# Designing a minibinder for a Rhynchospora CSN8/PSMD8/EIF3K domain protein

The target is a CSN8/PSMD8/EIF3K domain-containing protein from Rhynchospora.

Target sequence: MVSDGAHFYDIAQTAQKEKCFLLPHVDVGREREKSLSCEIRKLGATMDLSQLHNALSSQSFDKVADICDELILHVASTGVGYQEEWPYAIHLLGHLYINDLNSARFLWKSVPQSIKEARPELVAAWKIGQCLWTKDYAGVYNAVQGFDWSPETSGIVTSFLENYRKKMFDLLTFAYSTIIISDVAHFMGMSEEDATKYAVEHGWSLDVPSKMLTVEKPKITTEQKVDSSKLQRLTEFVFHLEN

Starting binder: SEKEEVYKMLDKLKKKLEEHSDDFDDFDDDSGSEIDRLWYILYRLIKKAKSGNFEFVYKVLKN

Backbone model:
Amino acid sequence: MVSDGAHFYDIAQTAQKEKCFLLPHVDVGREREKSLSCEIRKLGATMDLSQLHNALSSQSFDKVADICDELILHVASTGVGYQEEWPYAIHLLGHLYINDLNSARFLWKSVPQSIKEARPELVAAWKIGQCLWTKDYAGVYNAVQGFDWSPETSGIVTSFLENYRKKMFDLLTFAYSTIIISDVAHFMGMSEEDATKYAVEHGWSLDVPSKMLTVEKPKITTEQKVDSSKLQRLTEFVFHLEN
Amino acid sequence: SEKEEVYKMLDKLKKKLEEHSDDFDDFDDDSGSEIDRLWYILYRLIKKAKSGNFEFVYKVLKN
Repeated sequence: MVSDGAHFYDIAQTAQKEKCFLLPHVDVGREREKSLSCEIRKLGATMDLSQLHNALSSQSFDKVADICDELILHVASTGVGYQEEWPYAIHLLGHLYINDLNSARFLWKSVPQSIKEARPELVAAWKIGQCLWTKDYAGVYNAVQGFDWSPETSGIVTSFLENYRKKMFDLLTFAYSTIIISDVAHFMGMSEEDATKYAVEHGWSLDVPSKMLTVEKPKITTEQKVDSSKLQRLTEFVFHLEN
Repeated sequence: SEKEEVYKMLDKLKKKLEEHSDDFDDFDDDSGSEIDRLWYILYRLIKKAKSGNFEFVYKVLKN
């Protein structure tokens, strides 16, 4: 099976420093900043996360990954690393939010082990990524619900899970004509009571004795058509960036 | 042009990183090395170049 993970397999074969790309020896001495702009020291000492905080407070979670990536590339270009203060969990969740699993995986691999050991929230965020990467779709709910998210991360995590549930419900609508309540609850990561309420609110019918839900399919006046945006999002959700 | 030069620089960087890595299993054994961090930076630079922002990528690669 081909995936973007396999795409970087060839890239990971060899590594060597090149002056142009390395901002070489990024974790080495801070003395090398003397001939560069004072902005390097200021960024390292007073890293400006205001754009990130604004995006989180305005619930613009779809912008989080790009904001973080622009900042980290800027820091990398200056040769200064304040990796211990870098918001790894938020950065990782930003990639997961936009379903960019390759970026999430490479970010995770780039994080020093000592930081991973010191930050259980980052590890919890990666558990979500692992479930997505291995196609353990039901496990996503366990990964989200199995950790007590900080106030800073709870917004993006909650929004991620709401979007994930909507995508899952759309997939079920596409894939089934009837489905038992317990299976909907499993796929949706909610109680049978909540799953039934959710499905009925979206027009599905419940047969109480059999505990079966009948899926309400949209009617199209022409031949039935698969919603291409759902298929594309599912493709991106599972196999993203391949194309 | 900047575009052609950026792609050559990115390919050169990729090959240098490949020389430093033995195989795929190195990513599974020990994460967070300097090499792992450089792979992330390379990955972001490639995506930035594909979006057409060659001037930024050129400046980062030149430094």

All structures and outcomes described here are model predictions, and none is an experimental result.

## The long loop and its flanking helices

The first variant carries R37E, in the binder's second helix, where the arginine only grazes the target's Q83 and S110. The swap is predicted to loosen the binder's grip, so the starting design remains the incumbent. The glutamate variant cannot be placed on the target with confidence. Such faint original contacts do not explain the loss, though an added negative charge so near the binder's acidic loop may be unwelcome.

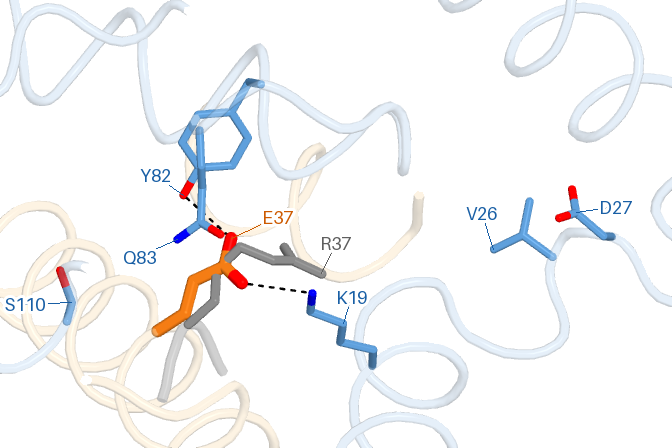
R37E near the target's Y82, Q83 and S110, with the old side chain in gray, the new one in orange and target residues in blue, as in all close-ups. In every panel, a dashed line is a polar contact in that particular model; the description keeps to bonds found in a majority of the models.

S31D lies in the long loop between the binder's first two helices. The serine rests against the target's K109 and hydrogen-bonds to K116. With this swap, predicted binding stays put, and the serine is kept. The aspartate forms salt bridges with both lysines, and the pose shifts to bring binder L13, L38 and I41 against the target's F8. The charges are complementary, but exposed ion pairs may barely repay the cost of displacing water.

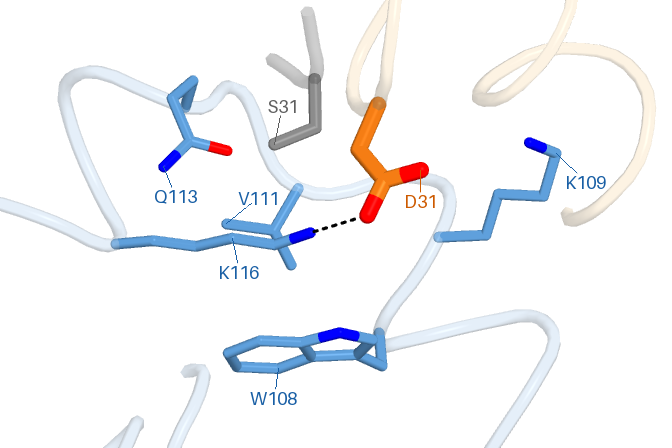
S31D with the target's K109, V111, Q113 and K116.

E19K reverses a charge in the first helix, at a glutamate with no lasting target contact. It probably leaves the binder holding the target just as tightly, and is not adopted. The pose moves, but the lysine finds no steady partner either, which suggests that charge matters little here.

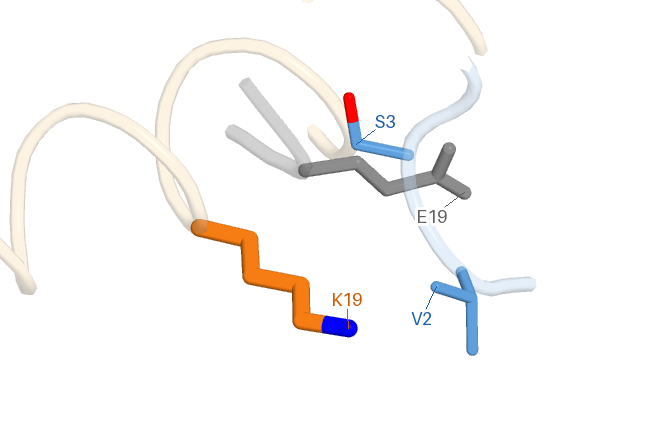
E19K near the target's V2 and S3, with the old binder laid onto the new pose.

The next variant combines F27K in the loop with R37A. Binder F27 brushes the target's K109, while R37 brushes Q83 and S110. The modelled grip is kept as it was, and the incumbent stands. K27 makes no steady contact, A37 still skims the same residues, and the shifted pose loses the hydrogen bonds from binder S31 to K116 and from G32 to K109. Unless the swaps offset each other, R37 is dispensable at this stage, and the earlier trouble came from introducing glutamate.

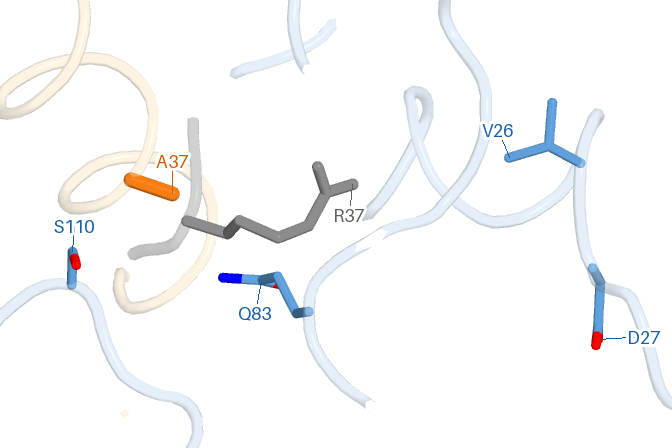
R37A with the target's V26, D27, Q83 and S110.

L17S replaces a first-helix leucine that lightly touches the target from Q13 to Q16. Predicted binding goes down, and the leucine stays. No reliable pose emerges for the variant. Serine is small, polar and less inclined to form helix, so it may weaken the binder's own fold; the light target contacts alone hardly account for the result.

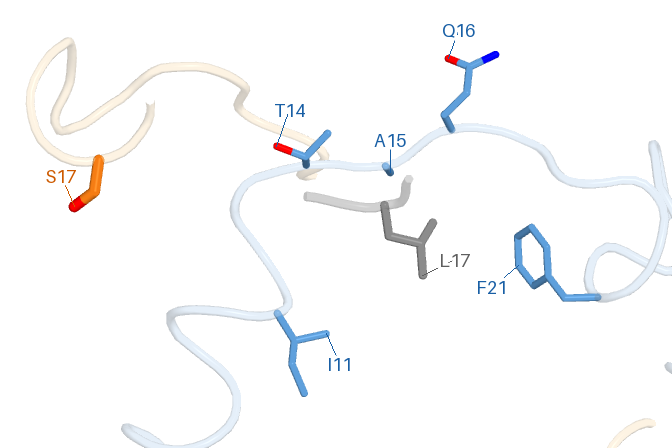
L17S near the target's T14, A15 and Q16, with the variant laid onto the earlier design's pose.

## The binding face of the second helix

R44L changes an arginine that lies against the target's D69 and L73, forms a salt bridge with D69 and hydrogen-bonds to S103. The swap probably leaves the binder holding the target far more tightly, and this variant becomes the incumbent.

The leucine keeps the packing against D69 and L73. In the shifted pose, binder K47 takes over the salt bridge to D69 and K48 settles against E70, while the hydrogen bonds from binder S31 to K116, G32 to K109 and Y40 to D69 disappear. A compact, branched hydrocarbon seems to fit beside the target's L73 better than a long charged chain, and the nearby acid still gets a partner.

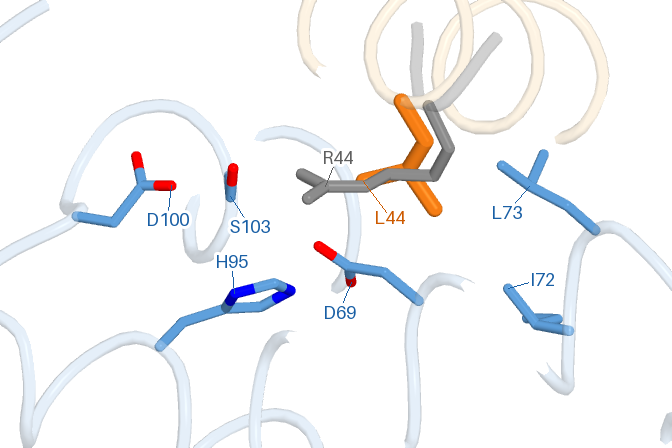
R44L among the target's D69, I72, L73 and S103.

One helical turn along, K48F replaces the lysine that leans on the target's E70 and pairs with its charge. The predicted grip loosens, and the swap is dropped. The ring reaches the target's D69, E70 and L73, but the salt bridge is gone, and the altered pose takes binder W39 off F106. This acidic edge probably values a positive charge above extra hydrophobic surface.

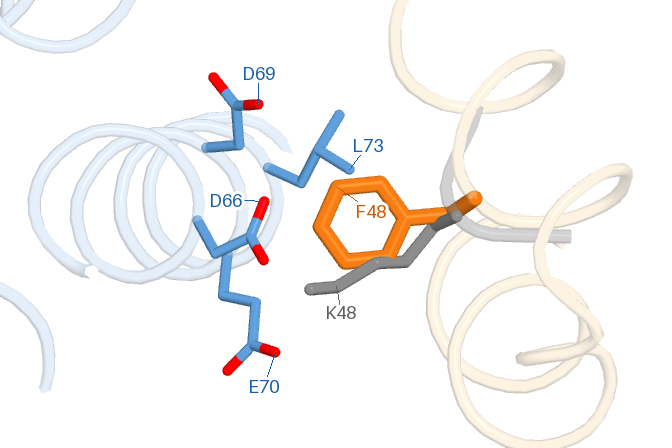
K48F beside the target's D66, D69, E70 and L73.

I41Q puts a polar side chain where the binder's isoleucine meets the target's L73. Computed binding stays put, so the incumbent keeps I41. The glutamine also lies against L73. As the pose adjusts, binder S31 contacts K109 and hydrogen-bonds to K116 and the backbone of V111, while R37 loses a hydrogen bond to the target's Y82. Glutamine's methylene groups may supply enough of the original packing.

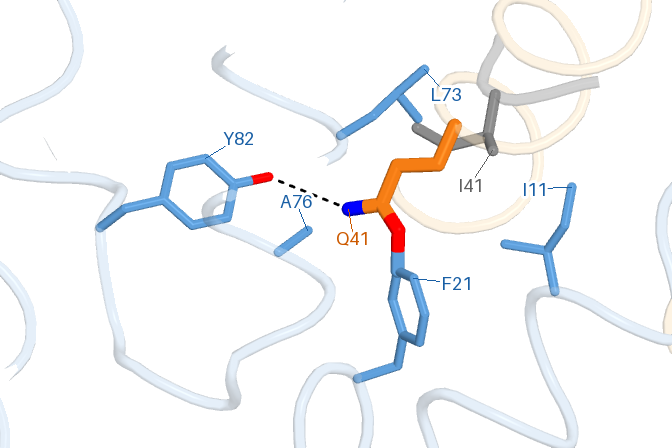
I41Q with the target's I11, L73, A76 and Y82.

Y43L and K47R come together. Binder Y43 sits against the target's N102, S103 and F106, and K47 bridges to D69 and D100 while hydrogen-bonding to S103. The pair probably leaves the binder holding less tightly, and neither swap is kept.

L43 retains S103 and F106 but not N102, and R47 retains D100 and S103 but not D69. In the new pose, binder Y40 regains its hydrogen bond to D69 but leaves S110, R37 loses its bond to Y82, and K48 no longer rests on E70. Losing the ring or the charge pairing with D69 could be responsible; this variant cannot separate them.

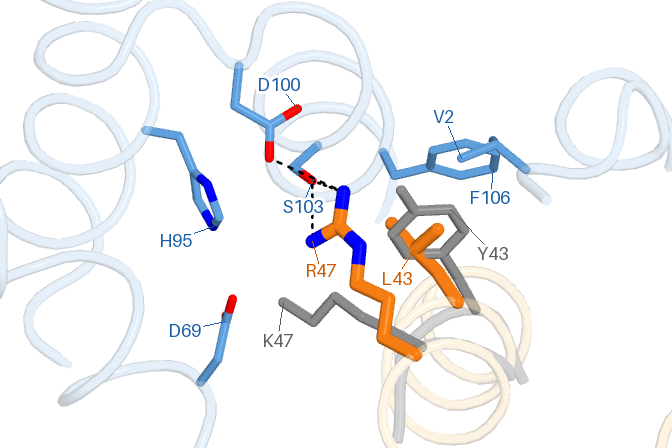
Y43L and K47R near the target's D69, D100, S103 and F106, with the old binder laid onto the new pose.

## The loop along the target's aromatic surface

F27L trims a loop phenylalanine that, in the incumbent, lies against the target's W126 and W133. The expected grip is kept as it was, and F27 remains. The leucine touches W133 alone, which suggests that the W126 contact adds little.

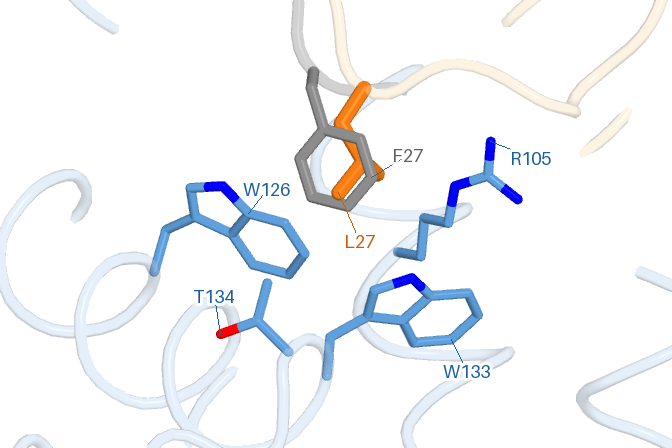
F27L with the target's R105, W126 and W133.

D22Y replaces a loop aspartate that has no steady partner on the target. Predicted binding goes up, and the variant takes over as incumbent. The tyrosine lies against the target's F106 and K109. With the accompanying shift, binder F24 meets R105 and W133, and S31 forms a backbone-to-backbone hydrogen bond with Q113. A broad ring can cover both a phenylalanine and the hydrocarbon stem of a lysine, so it plausibly anchors this stretch of loop.

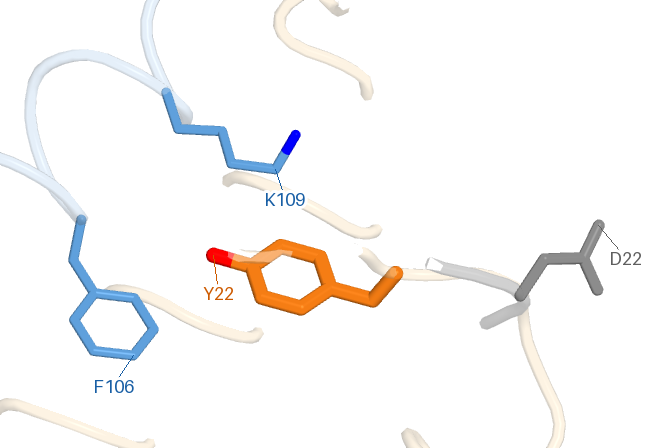
D22Y beside the target's F106 and K109, with the old binder laid onto the new pose.

S31D now returns in this new setting, where the binder's serine makes that backbone bond with Q113. Again the binder probably holds just as tightly, and the incumbent is unchanged. The aspartate pairs with the target's K109 instead, and the pose moves binder I41 off F8. In both settings, a salt bridge here appears only to trade one interaction for another.

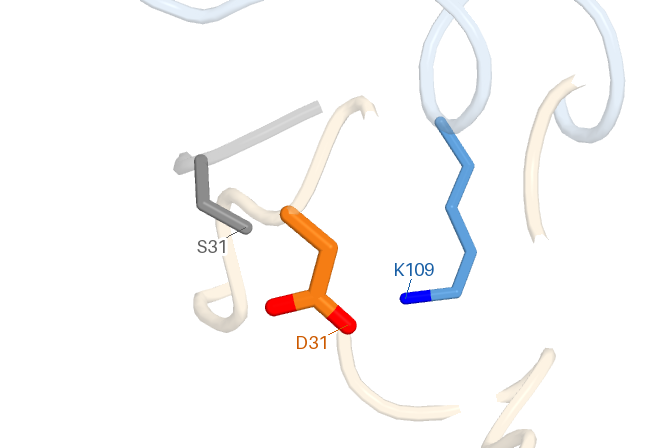
S31D with the target's K109.

## The helical face and its surroundings

L44M alters the binder leucine that rests on the target's D69 and L73. The modelled grip loosens, so leucine is retained. Methionine keeps those contacts and reaches S103 as well, but the pose shifts, breaking binder Y40's hydrogen bond to H95 and I41's contact with F8. Like arginine, methionine is long and flexible, so shape seems to matter here as well as hydrophobicity.

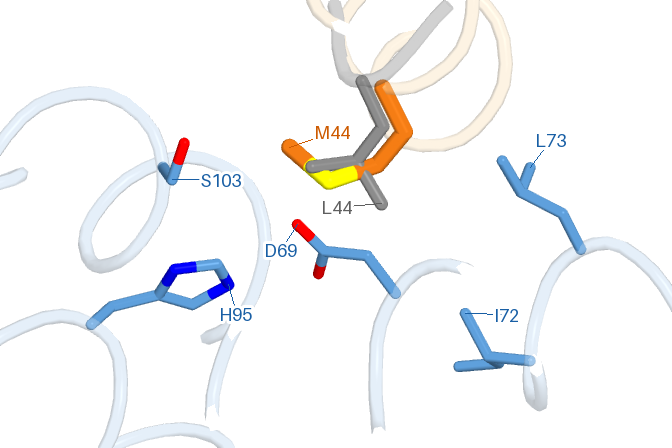
L44M among the target's D69, L73, H95 and S103.

Y43H arrives with N53R. Binder Y43 contacts the target's N102, S103 and F106, whereas N53, in the loop after the second helix, has no regular contact. Computed binding goes up, and both swaps enter the incumbent.

H43 stays against S103 and F106 and adds a hydrogen bond to S103, while R53 forms a salt bridge with E70. The adjusted pose gives up a salt bridge between binder D36 and the target's K109. A small polar ring plausibly suits the serine and phenylalanine, and arginine complements the acidic edge, but neither swap is tested alone, so neither can claim the gain.

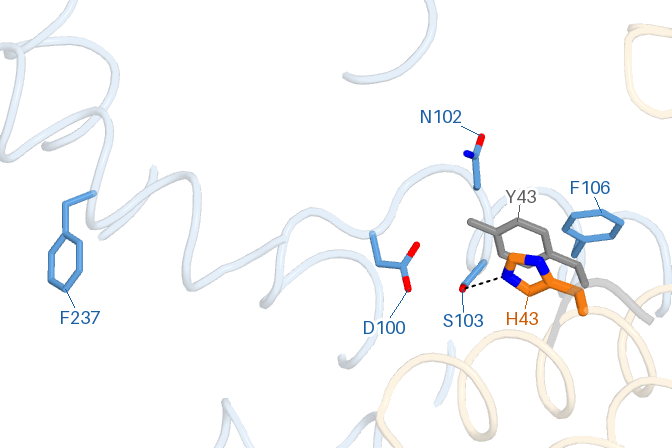
Y43H with the target's D100, N102, S103 and F106.

D11E lengthens an acidic side chain in the first helix that makes no consistent target contact. It probably leaves binding just as tight, and is not carried forward. The glutamate also stays clear of the target, as might be expected of so conservative a change away from the interface.

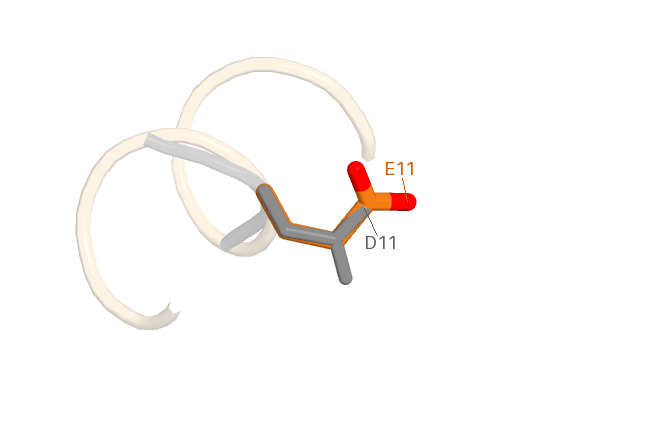
D11E, with no target residue close enough to be drawn.

L61R changes a leucine in the binder's third helix that sits against the target's F8. The grip is predicted to loosen greatly, and the incumbent stands. The arginine finds no stable contact. The rearranged binder gains contacts from S31 to K109 and K116 and a salt bridge from R53 to D66, but loses those from K12 to Y9, F24 to W133 and K48 to D66. Putting a charge into the hydrophobic cluster around F8 likely unsettles the whole interface.

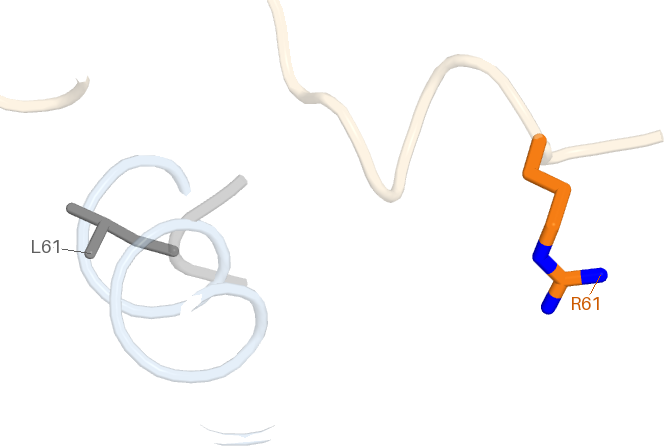
L61R, with the old binder laid onto the new pose and no target residue close enough to be drawn.

## What the target favors

The best design overall carries D22Y, Y43H, R44L and N53R. It is predicted to bind far better than the start, with a confidently modelled interface.

Final binder: SEKEEVYKMLDKLKKKLEEHSYDFDDFDDDSGSEIDRLWYILHLLIKKAKSGRFEFVYKVLKN

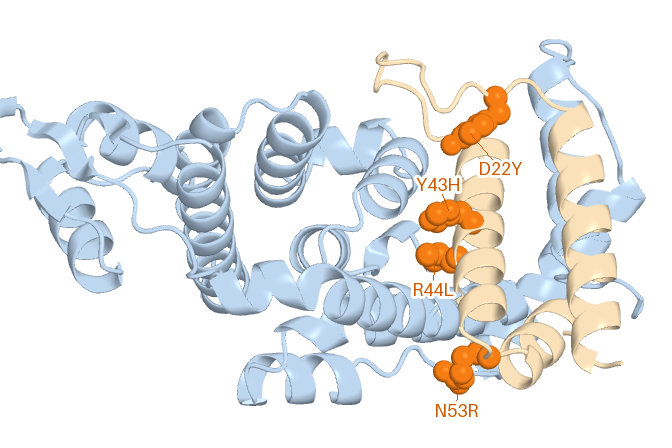
The whole final complex, with the target in pale blue, the binder in pale orange and side chains that differ from the start as orange spheres.

The predictions favor hydrophobic cover for the target's L73 and F8. Binder L44 lies against L73 alongside I41, L45, F56 and V60, and leucine does better there than arginine or methionine. L61 covers F8 together with L13, I41 and V60. Nearby, binder Y40 hydrogen-bonds to the target's H91 and H95, though it is never varied.

The target's acidic D66, D69, E70 and D100 appear to want positive partners, supplied by binder K47, K48 and R53. Around the target's F106, the models favor rings: tyrosine at binder position 22 and, in combination with R53, histidine at 43. Binder F24 and F27 extend that cover to W133.

The predictions argue against arginine at binder position 61, phenylalanine at 48, glutamate at 37, serine at 17, and leucine at 43 paired with arginine at 47. They show little to gain from the swaps tried at 11, 19, 27, 31 and 41. Extra contacts alone are a poor guide, since the modelled gains depend on the fit of each side chain and on what the rest of the interface keeps.